# Mutating an antibody Fv against a Rickettsia RNase III domain

The target was the RNase III domain of ribonuclease 3 from Rickettsia felis, a member of an enzyme family that cleaves double-stranded RNA. The site was a mostly helical patch with adjoining loops, where aromatic and aliphatic side chains lay among polar and charged ones. However plausible they look, all structures and binding effects here were computed, not measured.

Target sequence: FEKLEKLLGYSFKNKELLIEALSHPSLRQHHEYKDDKDYERLEFLGDAVLNLVVTEILFKNFANYNEGNLAKIRSYLVCKETICVVGTKLTLKDYIIMTHGEEVAGGRDNPNNIENATEALIAAIYLDSN

Starting Fv: VH: QVQLQESGPGLVKPSETLSLTCTVSGFSIDGYFWHWVRQAPGKGLEWLGVIFAQGIAFYNTPFTSRLTISVDTSKNQFSLKLSSVTAADTAVYYCARDEDDYLDHWGQGTLVTVSS VL: EIVLTQSPDFQSVTPKEKVTITCRASQSVGGFLHWYQQKPDQSPKLLIKHVSSPASGIPSRFSGSGSGTDFTLTINSLEAEDAATYYCQQSYGRRATFGQGTKLEIK

Predicted structure:
């Protein structure tokens, strides 16, 4: 994960958060993975963190835009397509941990998986950095 | 009174970059959204993209790898660059202002021909 | 992508007649549908915004209606100057799209 941390510009103090953020829900189908977590709960938190951070940036830096326009800009910045582009530039598809069955089904190239892992990663950084 | 004027080379060689500038007069470019739309000869209107603010732009899907829209607030201008052009990119190019999700002011348009 | 399909593609009309142009969206666009007029060799001009609201300076013979996926532009008592191509455009999606256009000519 050192290459990914370099791309992020962030080194995790708790590597278990990084692993959790990259763990696809398909892994929960395997009985041999005791205490394994997937990224779904981190994704839930990450959506809120992303919206908050983007809203604050827009508020502080775009004073000439009314609330309606700021909301429109935010919706474009946090849409699934934009998140997928960010995750793709971070090469996240290569780091997502999934079952063989999910991989054969094309899960590593699935935009939804890239998007979800990206949001989960945002939450992991948020929790690790406080 | 808002006025928009497209400018740039009318002839571009294949594989090169098409570069256009829209100059906005009578109004500040800040606080509004700005679009590029094109029309191939005898064809309909094709939306290319929008710039919301400096560094924040959104492109039509076929153009995401080739299109860049930028703004220069000091000159009250926004620009289009379309790389790796082919004859299929020959069109009249329009800039337009987004007032409230509709395009209320349009430039006069400039024809760009892509030819060897 | 939200596809807008206009009907008809072309219509030859007599002055003072009523003209109806339709725009059908591939999914609901709510009230985010707008109409433009483009006369030969001119830039498009905003005609109707948000389904039914005329833009500034638009003659009262132009009206818009519809909802959801089905929208109509109506020209009551067509004038010779109305010979143009008409486009609908949606702003509901993140990517704007235009209808293919409806060309009106005067008989």
């Amino acid at each position: 994960f050192e290459k990914l941390e370099k791309l992020l510009g962030y080194s995790f103090k708790n590597k278990e958060l990084l692993i959790e953020a990259l763990s696809h829900p398909s892994l929960r189908q395997h009985h041999e993975y005791k205490d394994d977590k997937d990224y779904e709960r981190l994704e839930f938190l990450g959506d809120a963190v992303l919206n908050l951070v983007v809203t604050e940036i827009l508020f502080k830096n775009f004073a000439n835009y009314n609330e309606g326009n700021l909301a429109k800009i935010r919706s474009y910045l946090v849409c699934k397509e934009t998140i997928c582009v960010v995750g793709t530039k971070l090469t996240l598809k290569d780091y997502i941990i999934m079952t063989h069955g999910e991989e054969v089904a094309g899960g590593r190239d699935n935009p939804n998986n890239i998007e979800n892992a990206t949001e989960a990663l945002i939450a992991a950084i948020y929790l690790d950095s406080n | 009174q808002v006025q928009l004027q497209e400018s740039g080379p009318g002839l571009v060689k294949p594989s090169e970059t098409l570069s256009l500038t829209c100059t906005v007069s009578g109004f500040s470019i800040d606080g509004y959204f700005w679009h590029w739309v094109r029309q191939a000869p005898g064809k309909g209107l094709e939306w290319l993209g929008v710039i919301f603010a400096q560094g924040i732009a959104f492109y039509n899907t076929p153009f995401t790898s080739r299109l860049t829209i930028s703004v220069d607030t000091s000159k009250n201008q926004f620009s289009l660059k379309l790389s790796s052009v082919t004859a299929a990119d020959t069109a009249v190019y329009y800039c337009a202002r987004d007032e409230d999700d509709y395009l209320d002011h349009w430039g006069q348009g400039t024809l760009v021909t892509v030819s060897s | 992508e939200i596809v807008l399909t206009q009907s008809p593609d072309f219509q030859s009309v007599t002055p003072k007649e009523k003209v109806t142009i339709t725009c059908r969206a591939s999914q609901s666009v709510g009230g985010f549908l707008h109409w433009y007029q483009q006369k030969p060799d001119q830039s498009p001009k905003l005609l109707i915004k948000h389904v039914s609201s005329p833009a500034s300076g638009i003659p009262s013979r132009f009206s818009g209606s519809g909802s959801g996926t089905d929208f109509t532009l109506t020209i009551n008592s067509l004038e010779a100057e109305d010979a143009a191509t008409y486009y609908c455009q949606q702003s509901y999606g993140r990517r704007a799209t235009f209808g293919q256009g409806t060309k009106l000519e005067i008989k």

Binder residues carry a VH or VL label, and unlabelled residues belong to the target. Numbering is sequential along each chain, not by an antibody scheme. Each round started from the template, meaning the best design up to that point.

## Round 1

Mutating VH Phe33 to Leu in CDR-H1 left predicted binding essentially unchanged, and the template stayed. The phenyl ring had rested against Tyr65, Asn69, Lys72 and Ile73, whereas the smaller leucine reached only Tyr65 and Asn69. Nearby backbone hydrogen bonds rearranged, with VH Tyr32 and VH Ala53 now engaging Tyr65, which may have offset the lost packing.

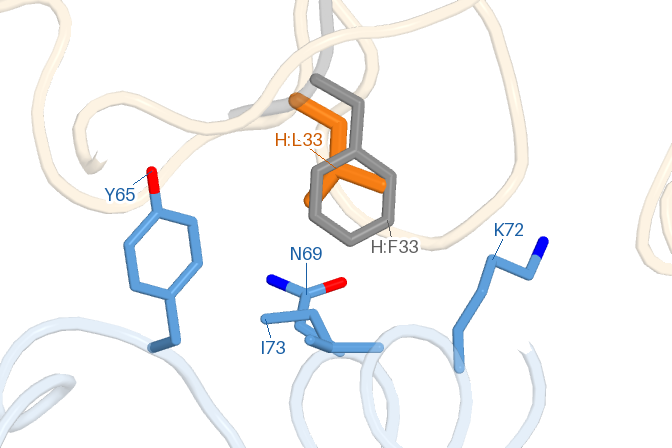
VH Phe33 to Leu, with the old side chain in gray, the new one in orange, and target Tyr65, Asn69, Lys72 and Ile73 in blue. In every panel, a dashed line is a polar contact in that particular model; the text goes by what most predictions agree on, which may be fewer bonds.

## Round 2

VH Ala53 to Gly in CDR-H2 came with VH Glu99 to Asp in CDR-H3. The pair was predicted to impair binding severely and was dropped. VH Ala53 had nestled against Phe62 and Tyr65, while VH Glu99 had no consistent partner. The mutant could not be placed reliably on the target. Glycine removes a methyl group and loosens the backbone, a possible cause, but neither mutation was tested alone.

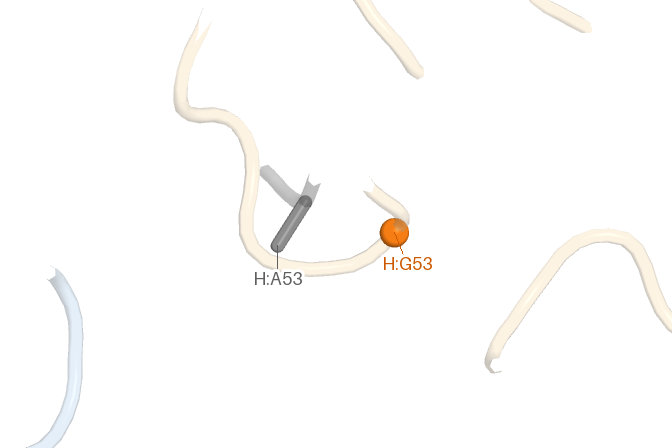
VH Ala53 to Gly, with the old binder overlaid on the new pose and no target residue close enough to draw.

## Round 3

With VL Arg94 to Asn in CDR-L3, predicted binding was slightly improved, making this the new template. Arginine had lain against Tyr76 and Cys79, its backbone hydrogen-bonded to Tyr76. Asparagine kept the Tyr76 packing and formed a hydrogen bond to Ser75, while VH Val50 also came against Tyr76. A short, neutral amide plausibly suited this uncharged spot better than a long cation.

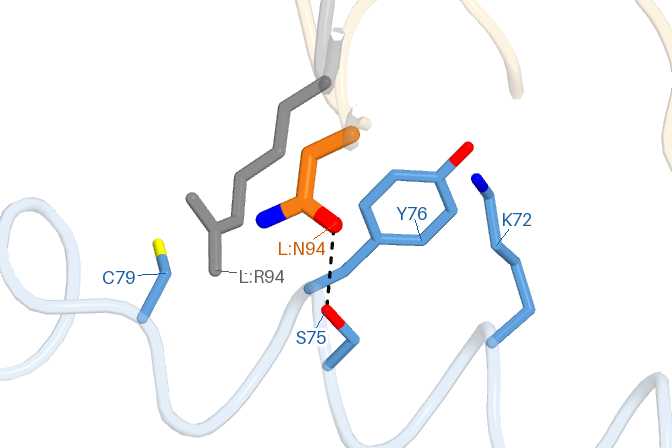
VL Arg94 to Asn beside target Lys72, Ser75, Tyr76 and Cys79.

## Round 4

Changing VH Asp30 to Val in CDR-H1 made no real difference to predicted binding, so the template kept aspartate. Valine still touched Asn64, but its hydrocarbon side chain could not reproduce the aspartate's hydrogen bond there. Either that bond was worth little, or new backbone bonds from VH Gly31 to Asn69 and VH Ala57 to Tyr76 compensated.

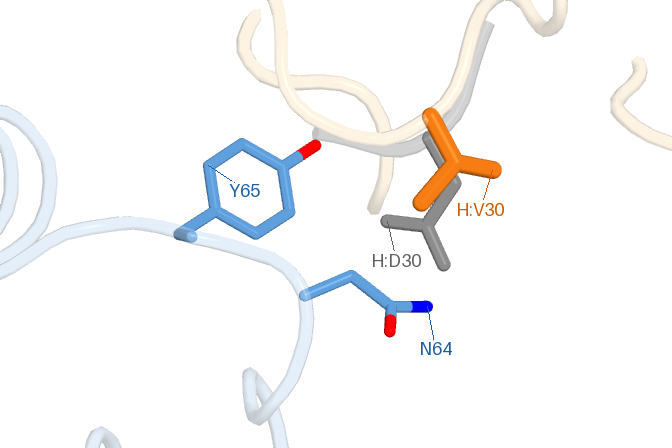
VH Asp30 to Val near target Asn64 and Tyr65.

## Round 5

VH Asp101 to Phe in CDR-H3 was combined with the reversion of VL Asn94 to Arg. By the model, this Fv was far less likely to bind, and it was discarded. VH Asp101 had only grazed Lys72, and VL Asn94 had bonded to Ser75. No dependable pose emerged for the mutant. Arginine had been only slightly inferior earlier, so suspicion fell on the phenylalanine or the combination.

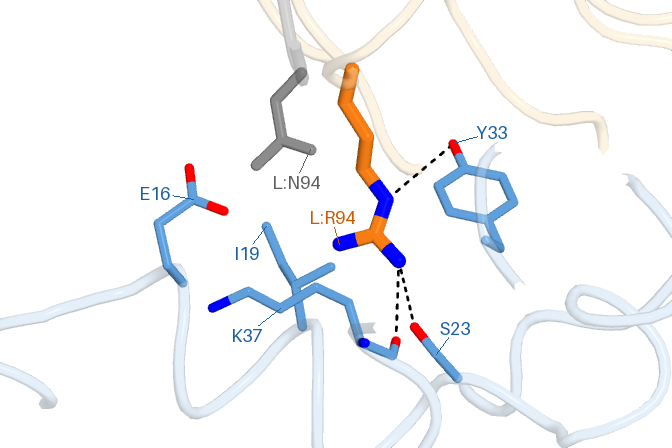
VL Asn94 to Arg, with the old binder overlaid on the new pose, near target Glu16, Ile19, Ser23, Tyr33 and Lys37.

## Round 6

Together, VH Asp30 to Asn and VL Arg95 to Tyr were predicted to diminish binding sharply, and neither was kept. In the template, VH Asp30 hydrogen-bonded to Asn64, and VL Arg95 in CDR-L3 formed a salt bridge with Glu81. The mutant's placement was too uncertain to interpret. Since VH position 30 had tolerated valine, removing the positive charge opposite Glu81 was the likelier cause.

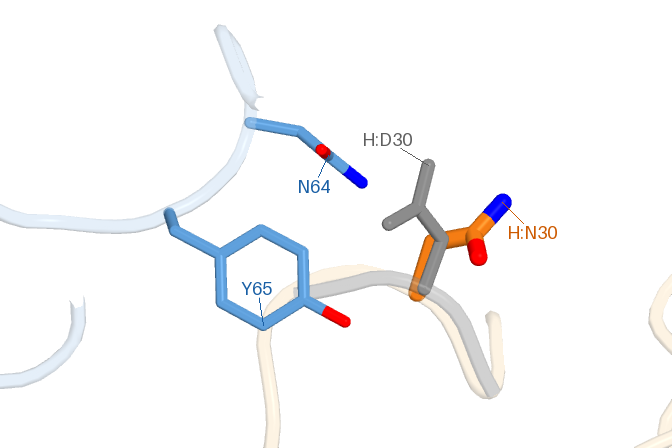
VH Asp30 to Asn alongside target Asn64 and Tyr65.

## Round 7

After the single mutation VH Phe52 to Trp in CDR-H2, predicted binding was greatly reduced, and the template stood. Phenylalanine had sat against Ile73 and Tyr76, but with tryptophan the model found no convincing arrangement. The larger indole probably did not fit the space available against the helix.

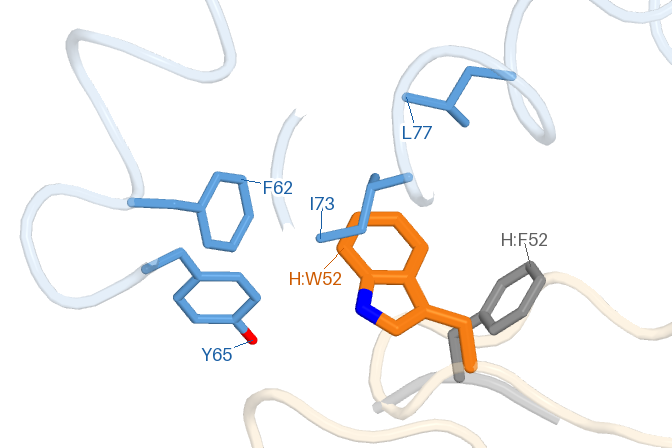
VH Phe52 to Trp, with the old binder superposed on the new pose, among target Phe62, Tyr65, Ile73 and Leu77.

## Round 8

VH Ile56 to Phe in CDR-H2, paired with VH Glu99 to Asp, was predicted to boost binding, and both entered the template. Isoleucine had touched only Leu77, whereas the broader ring spanned Tyr76, Leu77 and Thr82. Glutamate had just brushed Asn69, and the shorter aspartate hydrogen-bonded to it. VH Gln54 also gained a hydrogen bond to Tyr65.

Wider packing or a better placed carboxylate could each have helped. The result also suggested that VH Gly53 had been the problem in round 2.

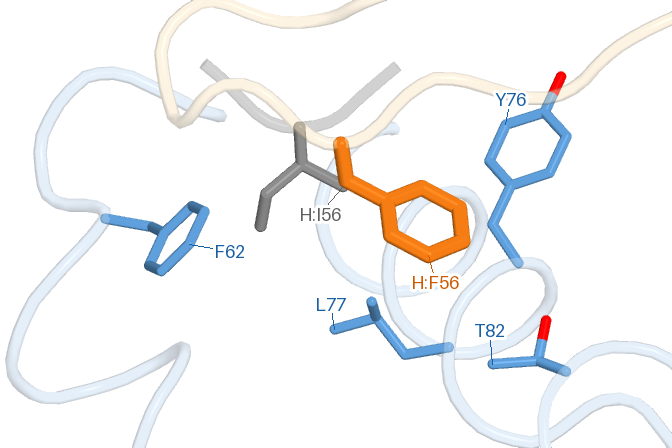
VH Ile56 to Phe with target Phe62, Tyr76, Leu77 and Thr82.

## Round 9

This round joined VH Phe52 to Leu with VL Asn94 to Arg. Predicted binding was reduced, so the template was retained. Leucine preserved the ring's contacts with Phe62, Tyr65 and Ile73. Arginine lay along Ser75, Tyr76 and Cys79 and made a backbone bond to Tyr76, but the Ser75 hydrogen bond disappeared. VH Phe58 also lost Cys79, and VH Phe56 lost Thr82. Together with round 3, this pointed toward the arginine without isolating it.

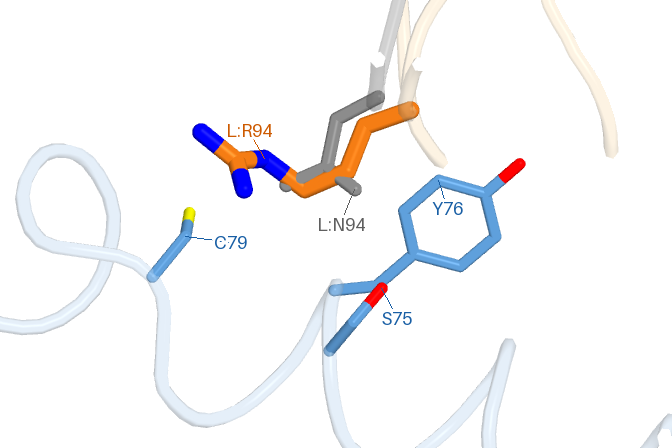
VL Asn94 to Arg next to target Ser75, Tyr76 and Cys79.

## Round 10

Two CDR-H1 mutations, VH Asp30 to Ser and VH Phe33 to Thr, made the Fv much less likely to bind, by the model. Both were set aside. VH Asp30 had bonded to Asn64, and VH Phe33 had covered Tyr65, Asn69, Lys72, Ile73 and Tyr76. The mutant gave no trustworthy complex. Leucine had been acceptable at VH position 33, so threonine may have been too small or too polar for this central spot.

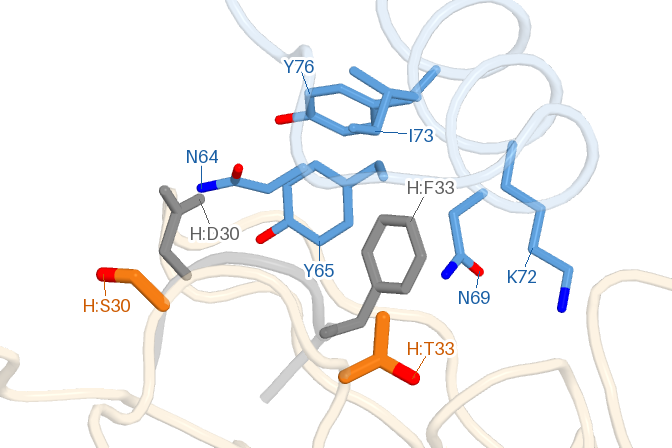
VH Phe33 to Thr and VH Asp30 to Ser with target Asn64, Tyr65, Asn69, Lys72, Ile73 and Tyr76.

## Round 11

VH Gln54 to Trp in CDR-H2 and VL Asn94 to Val were jointly predicted to impair binding heavily, leaving the template as it was. Glutamine had leaned on Phe62 and bonded to Tyr65, while asparagine had leaned on Tyr76 and bonded to Ser75. The new pose was unreliable. Each mutation replaced a hydrogen-bonding amide with a hydrophobic group, so either could have been responsible.

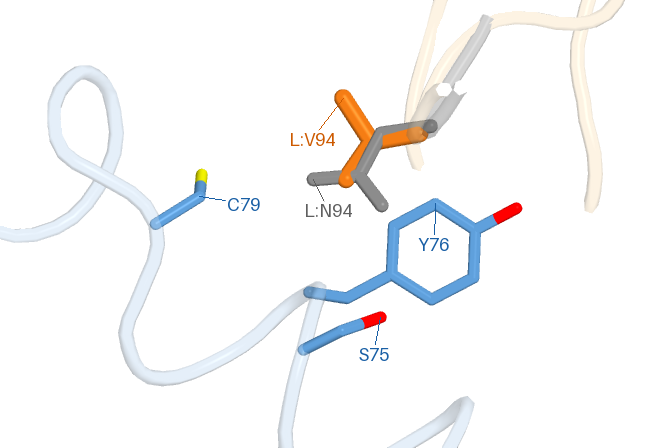
VL Asn94 to Val beside target Ser75, Tyr76 and Cys79.

## Round 12

When VH Phe52 to Leu was paired with VH Asp101 to Tyr, predicted binding was slightly improved, and both were carried forward. Leucine kept Phe62 but gave up Tyr65 and Ile73. VH Asp101 had by now formed a salt bridge with Lys72. Tyrosine instead packed against that lysine and hydrogen-bonded to the backbone of Gly68.

Lysine's long hydrocarbon stem can support an aromatic ring, which may have repaid the lost charge pairing, though the two mutations could not be judged separately.

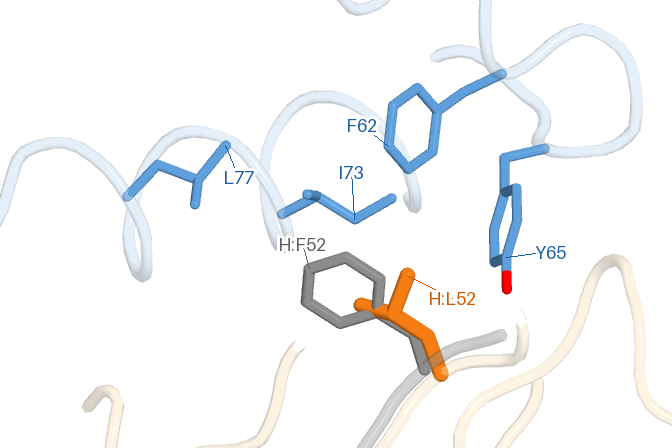
VH Phe52 to Leu among target Phe62, Tyr65, Ile73 and Leu77.

## Round 13

In CDR-H2, VH Val50 to Arg accompanied VH Gln54 to Trp. They were predicted to diminish binding greatly and were not adopted. Valine had touched Tyr76, and glutamine had engaged Phe62 and Tyr65. The model could not settle on a pose for the mutant. Arginine may have forced bulk and charge against Tyr76, but VH Trp54, shared with round 11, was also suspect.

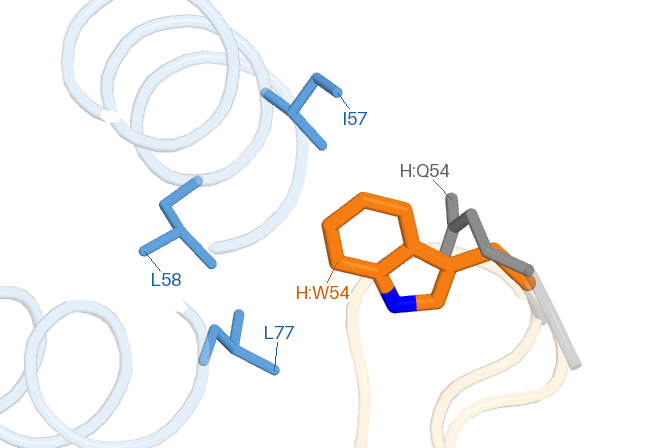
VH Gln54 to Trp, with the old binder overlaid on the new pose, near target Ile57, Leu58 and Leu77.

## Round 14

VH Phe33 to Leu was combined with VL Ala96 to Thr in CDR-L3. The pair was predicted to improve binding and became part of the template. Leucine released Tyr65 but held Asn69, Lys72, Ile73 and Tyr76. Neither residue at VL position 96 made lasting contact with the target.

Hydrogen bonds appeared from the VH Gly31 backbone to Asn69 and from VH Asp99 to Asn66, while those from VH Tyr32 to Tyr65 and VH Tyr101 to Gly68 vanished. These exchanges did not clearly explain the gain. Leucine had been neutral in round 1, so its altered surroundings or an indirect effect of threonine may have mattered.

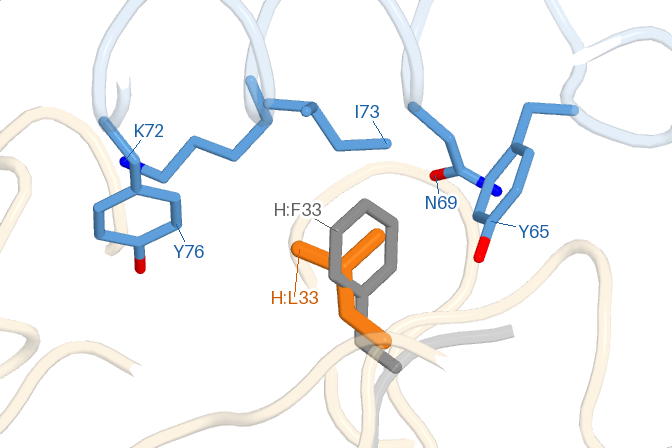
VH Phe33 to Leu with target Tyr65, Asn69, Lys72, Ile73 and Tyr76.

## Round 15

With VH Gln54 to Phe and VH Tyr101 to Met, predicted binding was steeply reduced, and the template was kept. The Fv shifted on the target. VH position 54 left Phe62 and Tyr65 for Ile57 and Leu77, and VH position 101 left Gly68 and Lys72 for Asn69 and Ile73. VH Asp30 also lost Asn64. Phenylalanine cannot supply glutamine's hydrogen bond to Tyr65, which perhaps helped hold the pose, although methionine may have contributed too.

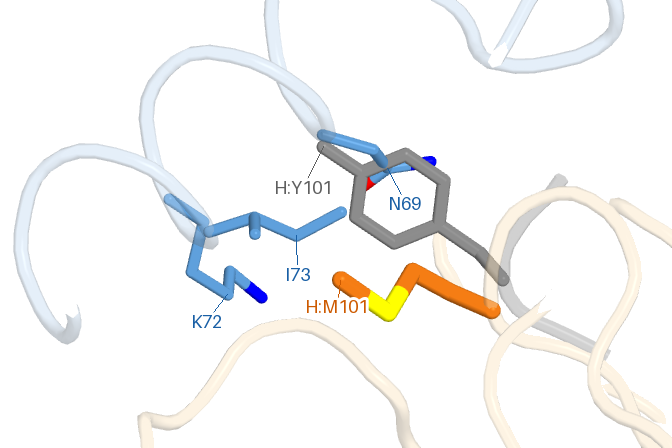
VH Tyr101 to Met, with the old binder superposed on the new pose, beside target Asn69, Lys72 and Ile73.

## Round 16

VH Tyr101 to Phe plus VL Gly93 to Asp in CDR-L3 gave an Fv far less likely to bind, by the model, and it was not retained. The pose moved again. Phenylalanine lost Gly68 and lay against Tyr65, Asn69, Lys72 and Ile73. The VL Gly93 backbone had hydrogen-bonded to Lys72, but aspartate only skimmed Lys72 and Tyr76, despite a charge complementary to lysine. The loop may have needed glycine's flexibility, or the tyrosine hydroxyl may have mattered in a way the template's contacts did not show.

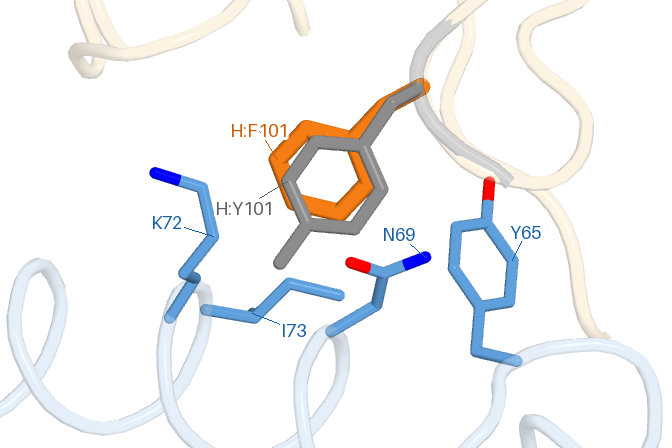
VH Tyr101 to Phe, with the old binder overlaid on the new pose, among target Tyr65, Asn69, Lys72 and Ile73.

## The best design and what the predictions favored

The round 14 design was the best overall. Its predicted binding was greatly improved over the start, although confidence in the modelled interface was only moderate.

Final Fv: VH: QVQLQESGPGLVKPSETLSLTCTVSGFSIDGYLWHWVRQAPGKGLEWLGVILAQGFAFYNTPFTSRLTISVDTSKNQFSLKLSSVTAADTAVYYCARDDDYYLDHWGQGTLVTVSS VL: EIVLTQSPDFQSVTPKEKVTITCRASQSVGGFLHWYQQKPDQSPKLLIKHVSSPASGIPSRFSGSGSGTDFTLTINSLEAEDAATYYCQQSYGNRTTFGQGTKLEIK

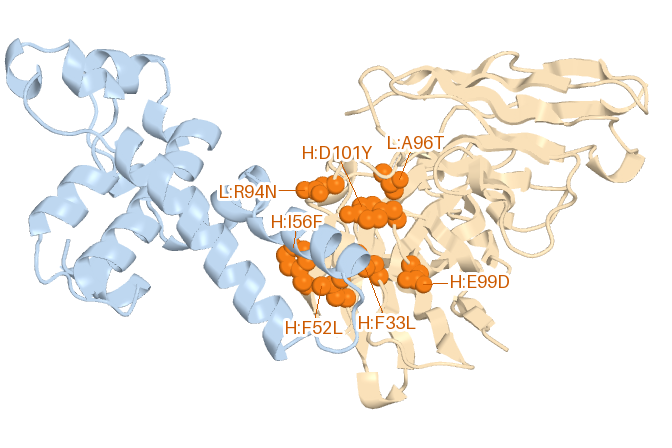
The whole final complex, with the target in pale blue, the binder in pale orange, and side chains that differ from the start as orange spheres.

The predictions favored a hydrophobic center of well-matched size over Ile73, Tyr76 and Leu77, supplied by VH Leu33, VH Val50, VH Leu52, VH Phe56 and VH Phe58. Leucine or phenylalanine could serve at VH positions 33 and 52, and the better designs had an aromatic ring at VH position 56.

Around that center, they favored specific polar partners: VH Gln54 for Tyr65, VH Asp99 for Asn66 and Asn69, VL Asn94 for Ser75, and VL Arg95 for Glu81. Lys72 was held by the VH Tyr101 side chain and the backbones of VL Ser91 and VL Gly93.

The clearest thing to avoid was tryptophan at VH position 52. Paired mutations gave less direct warnings against threonine at VH 33, arginine at VH 50, glycine at VH 53, aromatics at VH 54, phenylalanine or methionine at VH 101, aspartate at VL 93, and losing the charge at VL 95. Overall, the model preferred snug nonpolar packing on the helix, with the surrounding amides and the Glu81 salt bridge preserved.